The target is the type II toxin-antitoxin system HicB family antitoxin from Lactobacillaceae.

Target sequence: MTQDQILVYPTIFEKNTDDPSGYYYTVTSPNIDGMVTEGTTRAEAALMAVDAIATMLDGEVYPPAQDPSDWQLAANESIVTLPLT

Starting minibinder sequence: NPPIETLRIELRKNGREIELTIPLRRVDDDDDEVVFVGEVVDEDAGLILRPRRRRRKGSPVTLKIDVDFNGRERTVAASSSRAVERALERFINQ

A model of the two together, with the target as the first chain:
């Protein structure tokens, strides 16, 4: 058995502009239903999402990575692939 | 007796607002671990929230919660009051 295999999961970054203090990003994934996190920059949102992926999947059977090409995205959404660490 | 903090969230379903207060306790200040204190039950909304253990000590704000909505169950993981609201609201409106 080899170690150090890194699983990755597609996520959706949603840019929210309706906050009076400025915009922020919400991160979800149809691949990991029930995971939601946020950040005020894309980099911060990514770091928080990596932690949320690990938290959600801790003690669970890891789902296979889905193909996000069929996901219907809103104009304020984008795909970012992130690792399970 | 360690102090209890609260997380106040508002959810919306069919024009009705549901207010929940989630008790949290900060344990072991040197690792910033936060734990969910007991179940949260809102009988009128049909909601039960139960804490799940968290494996990692890297983020003190990420909560893992088992949700029962009228017998339908889901696990959520969310990192702020707003994220908890989003995760729960999406689930109850599915």

All structures and changes in binding described here are computed predictions, not measurements.

## Design 1: R82E

Arg82, in the binder's helix, lies against target Tyr24 and forms a salt bridge with target Glu38. With R82E, the design is far inferior by the score and is discarded. Glu82 puts a negative charge beside Glu38, and binder Ser80 loses its hydrogen bond to that residue. Repulsion probably replaces attraction.

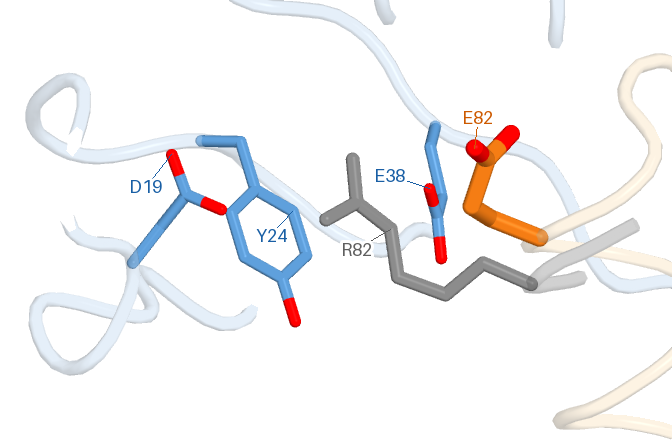
R82E, with the old side chain gray, the new one orange, and target Asp19, Tyr24 and Glu38 blue. The close-ups each come from a single predicted structure, whose polar contacts are dashed; some don't hold up in repeat predictions, and the text doesn't count them.

## Design 2: S80L

S80L replaces a binder loop serine that touches and hydrogen-bonds to target Glu38. The result is greatly inferior by the score. Leu80 finds no stable partner, probably because it is bulkier and has no hydroxyl to offer the carboxylate.

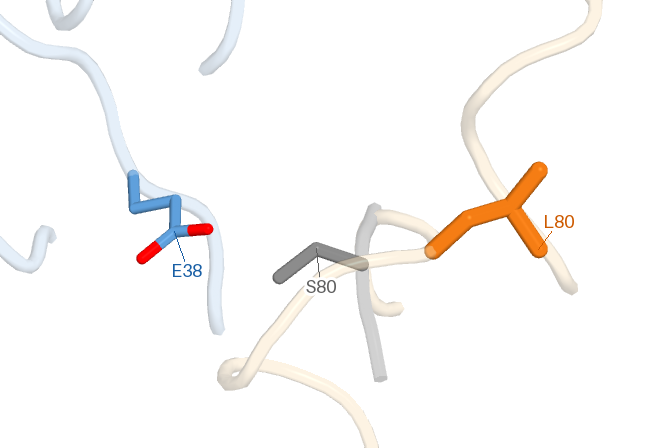
S80L beside target Glu38.

## Design 3: A77E

Binder Ala77, on strand 6, pairs its backbone with target Gly34 and Val36 and touches target Met56. A77E proves far inferior by the score. The complex cannot be modelled reliably, but a long, charged side chain plausibly fits poorly where a methyl group meets methionine.

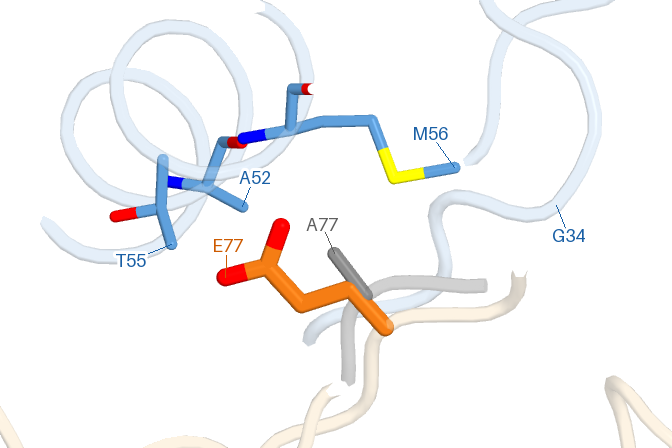
A77E with target Gly34, Ala52, Thr55 and Met56.

## Design 4: R56Q+R86S

Binder loop residue Arg56 hydrogen-bonds to the backbone of target Thr85, while helical Arg86 forms a salt bridge with target Glu14 and rests on Val36. Together, the mutations are inferior by the score. Gln56 holds no lasting contact, and Ser86 only grazes Val36. Losing either arginine's reach and charge could be responsible.

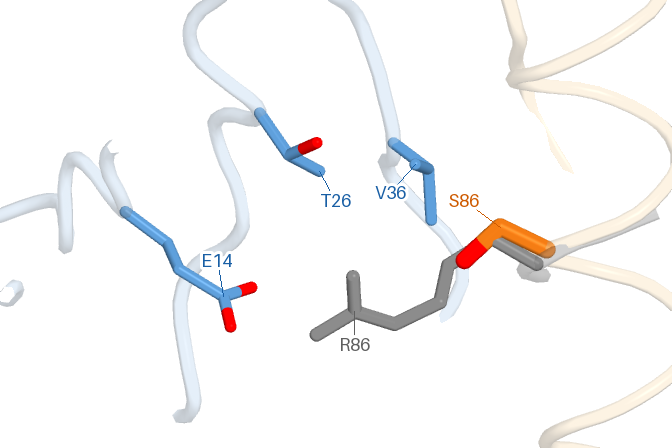
R86S with target Glu14, Thr26 and Val36.

## Design 5: R74Q

On binder strand 6, Arg74 lies against target Asp33 in a salt bridge. R74Q is superior by the score and becomes the working design. Gln74 hydrogen-bonds to Asp33, so a neutral polar partner appears sufficient, although the contacts do not explain why it is preferred.

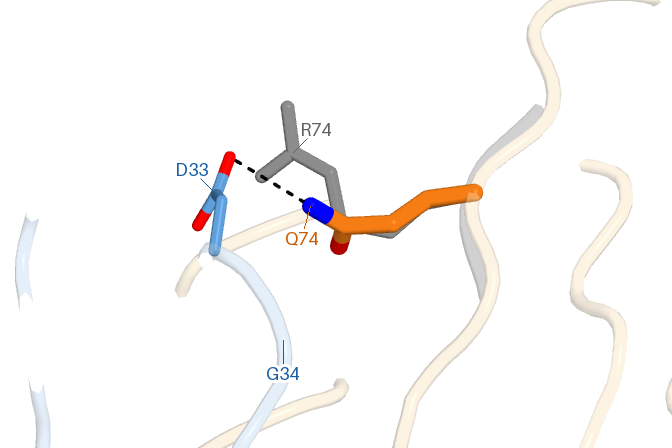
R74Q with target Asp33 and Gly34.

## Design 6: R56K+A83V

In the working design, binder Arg56 touches target Ala54 and makes a backbone hydrogen bond to Asp58; binder Ala83, in the helix, meets target Val36. By the score, this pair is far inferior. Lys56 has no stable contact. Val83 reaches target Val36, Thr37 and Glu38, but binder Ser80 and Arg86 lose packing. Either a detached loop or crowding beneath the helix may contribute.

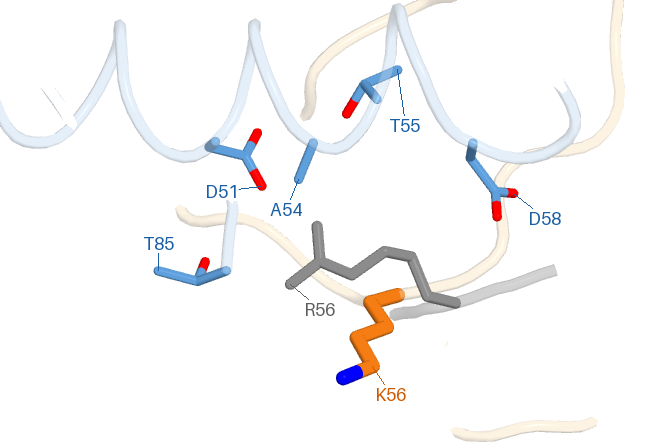
R56K with target Asp51, Ala54, Thr55, Asp58 and Thr85.

## Design 7: A87Y

A87Y enlarges a binder helix residue that sits against target Val36. The design is markedly inferior by the score. Tyr87 contacts target Gly34 and Val36 and hydrogen-bonds to Asp33, while binder Gln74 switches to the Asp33 backbone and binder Val76 and Ser80 lose packing. The ring seems to gain contacts at its neighbours' expense.

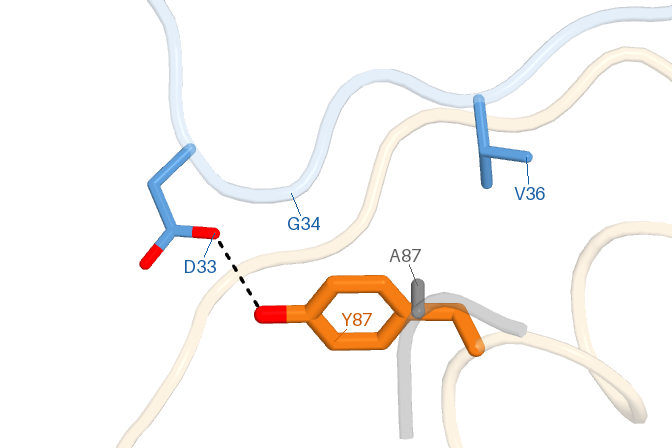
A87Y with target Asp33, Gly34 and Val36.

## Design 8: R82Q+A83F

Binder Arg82 hydrogen-bonds to target Tyr24 and pairs with Glu38, and binder Ala83 touches target Val36. Mutating both gives a design far inferior by the score. No dependable binding mode emerges. The lost charge, a bulky ring beneath the helix, or both may be the cause.

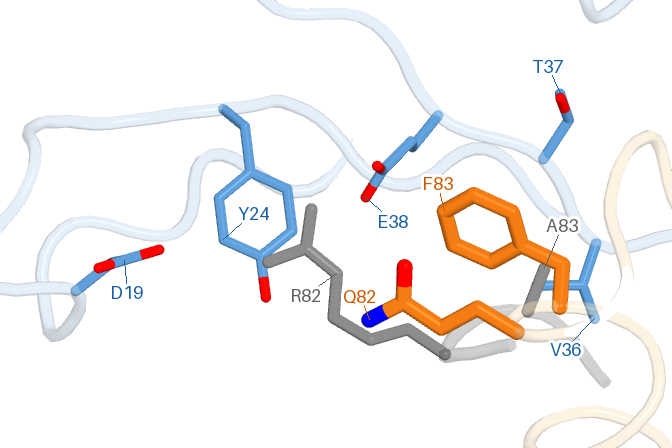
R82Q+A83F with target Asp19, Tyr24, Val36, Thr37 and Glu38.

## Design 9: S79F

Binder loop residue Ser79 shares a backbone hydrogen bond with target Val36 and also hydrogen-bonds to target Thr37. S79F is inferior by the score, by a wide margin. The binder's placement becomes uncertain; phenylalanine lacks the hydroxyl and is probably too large for this site.

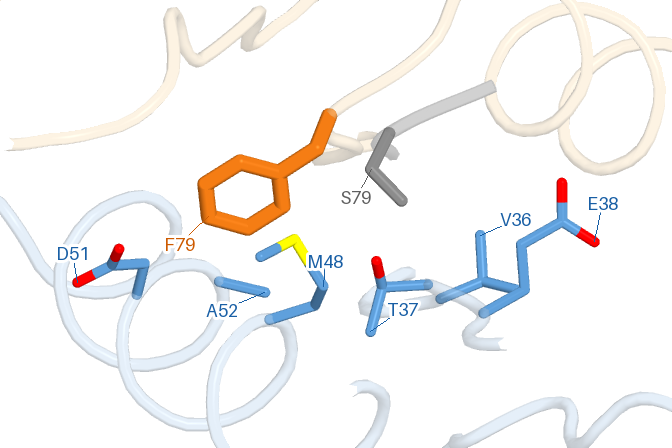
S79F with target Val36, Thr37, Glu38, Met48, Asp51 and Ala52.

## Design 10: R54E+Q94M

Binder loop residue Arg54 leans on target Thr55, while the binder's terminal Gln94 only brushes target Asp33. The combination is inferior by the score. Glu54 lies near target Asp58, and Met94 makes no persistent contact. Charge repulsion is a plausible cause, though neither mutation is tested alone.

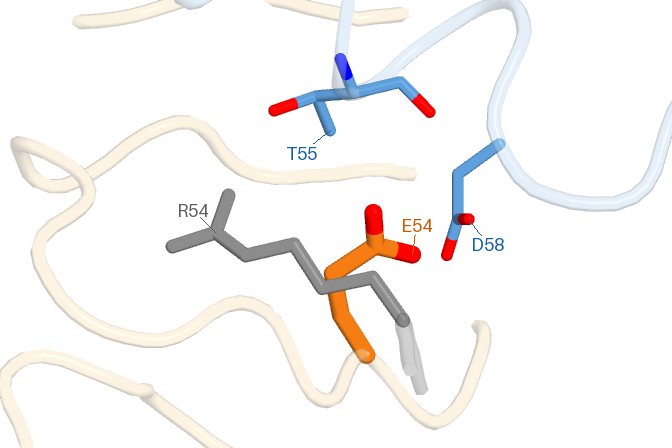
R54E with target Thr55 and Asp58.

## Design 11: K64N+R82K

Lys64, on binder strand 5, hydrogen-bonds to the backbones of target Thr55, Met56 and Asp58 and forms a salt bridge with Glu60. Binder Arg82 engages target Tyr24 and Glu38. This design comes out far inferior by the score. Its docking is unresolved, but both replacements are shorter and may fail to sustain these polar networks.

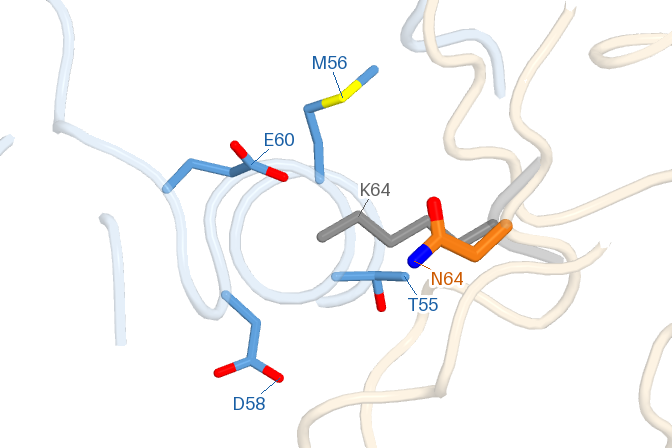
K64N laid onto the earlier design's pose, with target Thr55, Met56, Asp58 and Glu60.

## Design 12: R52Y+K64N

Binder loop residue Arg52 and strand residue Lys64 both form salt bridges with target Glu60, and the lysine also bonds to the nearby target backbone. By the score, the double mutant is greatly inferior. Neither Tyr52 nor Asn64 keeps a stable contact, and binder Ser79 loses its hydrogen bond to target Thr37. This acidic loop probably needs a positive partner.

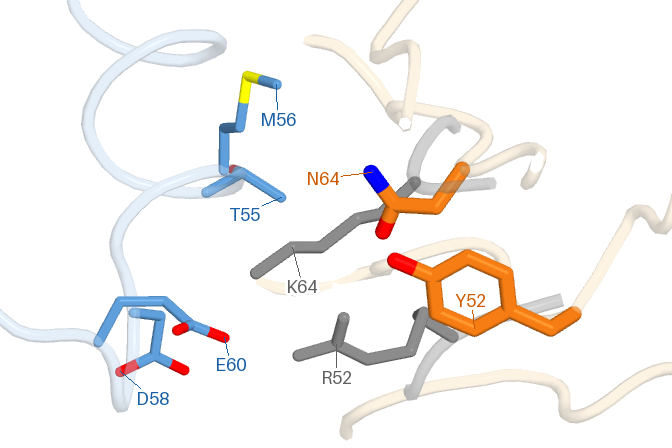
R52Y+K64N with target Thr55, Met56, Asp58 and Glu60.

## Design 13: V76L+A83T

Val76, on binder strand 6, rests on target Gly34, and binder Ala83 on target Val36. The pair is superior by the score and joins R74Q in the working design. Leu76 still covers Gly34, while Thr83 spans target Val36, Thr37 and Glu38; binder Ser80 loses its packing against Glu38 but keeps the hydrogen bond. Fuller packing may help, yet Val83 reaches the same residues in design 6, and neither mutation can be credited alone.

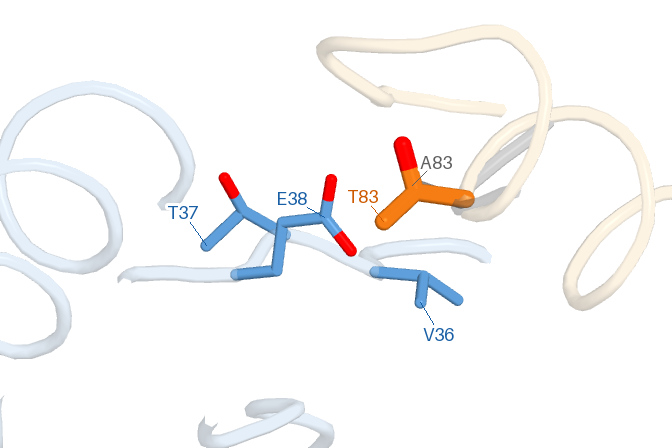
A83T with target Val36, Thr37 and Glu38.

## Design 14: R55M+R82K

The backbone of binder loop residue Arg55 hydrogen-bonds to target Asp58, while binder Arg82 holds target Tyr24 and Glu38. Against the new working design, this one is far inferior by the score. Both new residues disengage, binder Arg86 picks up Tyr24 and Glu38, and binder Arg52 loses target Glu60. Lysine may be unable to reproduce arginine's broad, flat hydrogen-bonding group, though the loop mutation could also matter.

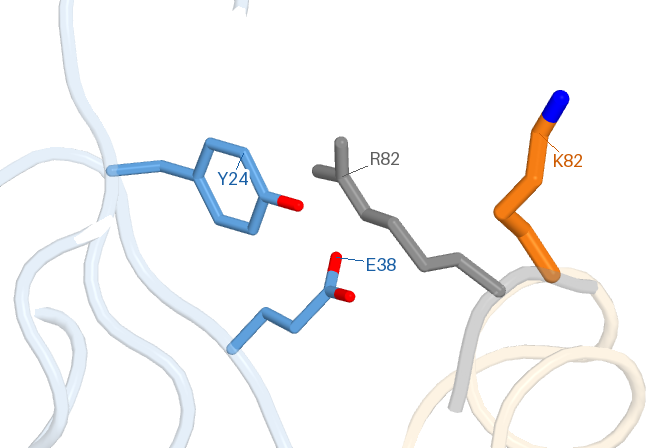
R82K with target Tyr24 and Glu38.

## Design 15: R86N+A87D

Binder Arg86 pairs with target Glu14 and lies across Thr26 and Val36; binder Ala87 also touches Val36. These mutations leave the design markedly inferior by the score. Asn86 scarcely reaches the target, and Asp87 sits against target Gly34 and Val36. The lost salt bridge and a carboxylate on a nonpolar surface are both likely costs.

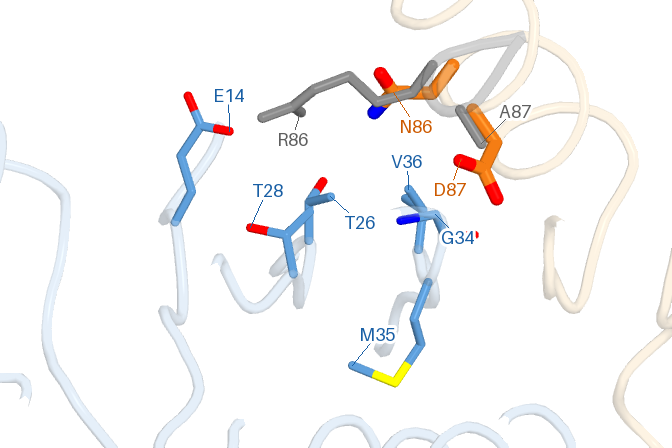
R86N+A87D with target Glu14, Thr26, Thr28, Gly34, Met35 and Val36.

## Design 16: R86Y

R86Y alone replaces the binder arginine that contacts target Glu14, Thr26 and Val36. It is inferior by the score. Tyr86 covers target Thr26, Thr28 and Val36, but the Glu14 salt bridge disappears, as does one between binder Arg90 and target Asp33. The added packing and a new bridge from binder Arg82 to target Asp19 apparently do not compensate.

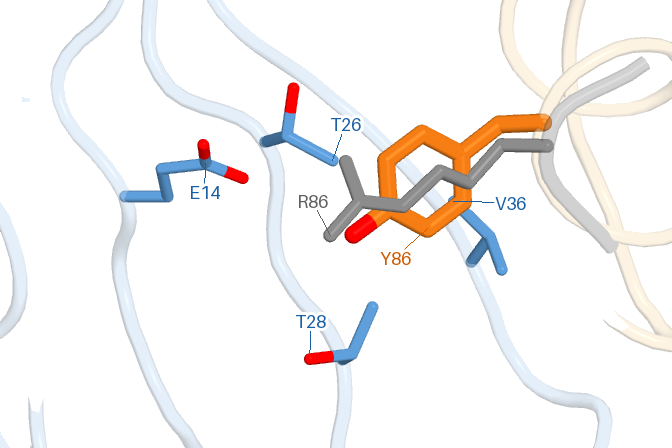
R86Y with target Glu14, Thr26, Thr28 and Val36.

## Resulting design and target preferences

The best design carries R74Q+V76L+A83T. It is far superior to the start by the score, and its interface is predicted with confidence.

Final sequence: NPPIETLRIELRKNGREIELTIPLRRVDDDDDEVVFVGEVVDEDAGLILRPRRRRRKGSPVTLKIDVDFNGREQTLAASSSRTVERALERFINQ

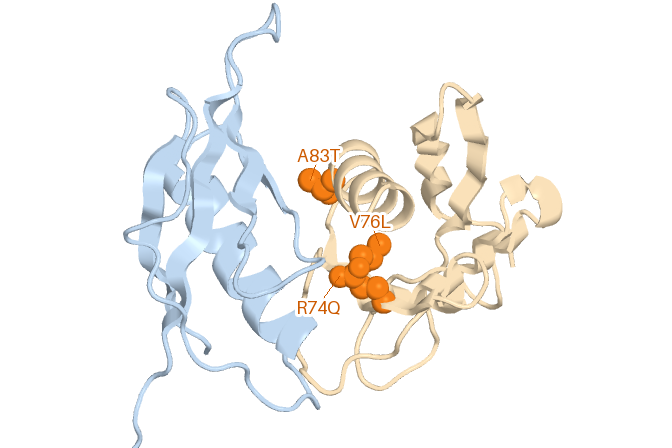
The final complex, with the target pale blue, the binder pale orange and the mutated side chains as orange spheres.

The predictions favor a binder that pairs its backbone with target Gly34 and Val36 through a small Ala77 and meets the surrounding acidic residues with long, positive side chains. Binder Arg52 and Lys64 serve target Glu60, binder Arg82 serves target Glu38, and binder Arg86 serves target Glu14. Position 74 is an exception, where neutral glutamine is preferred opposite target Asp33.

Elsewhere on the binder, the predictions favor hydrogen-bonding serines at 79 and 80, alanine at 87, and leucine at 76 together with threonine at 83. They disfavor glutamate at 77 or 82, bulky residues at 79, 80 or 87, and tyrosine at 86. On the evidence of paired mutations only, they also disfavor acidic residues at 54 or 87, phenylalanine at 83, and shorter side chains at 56, 64, 82 or 86.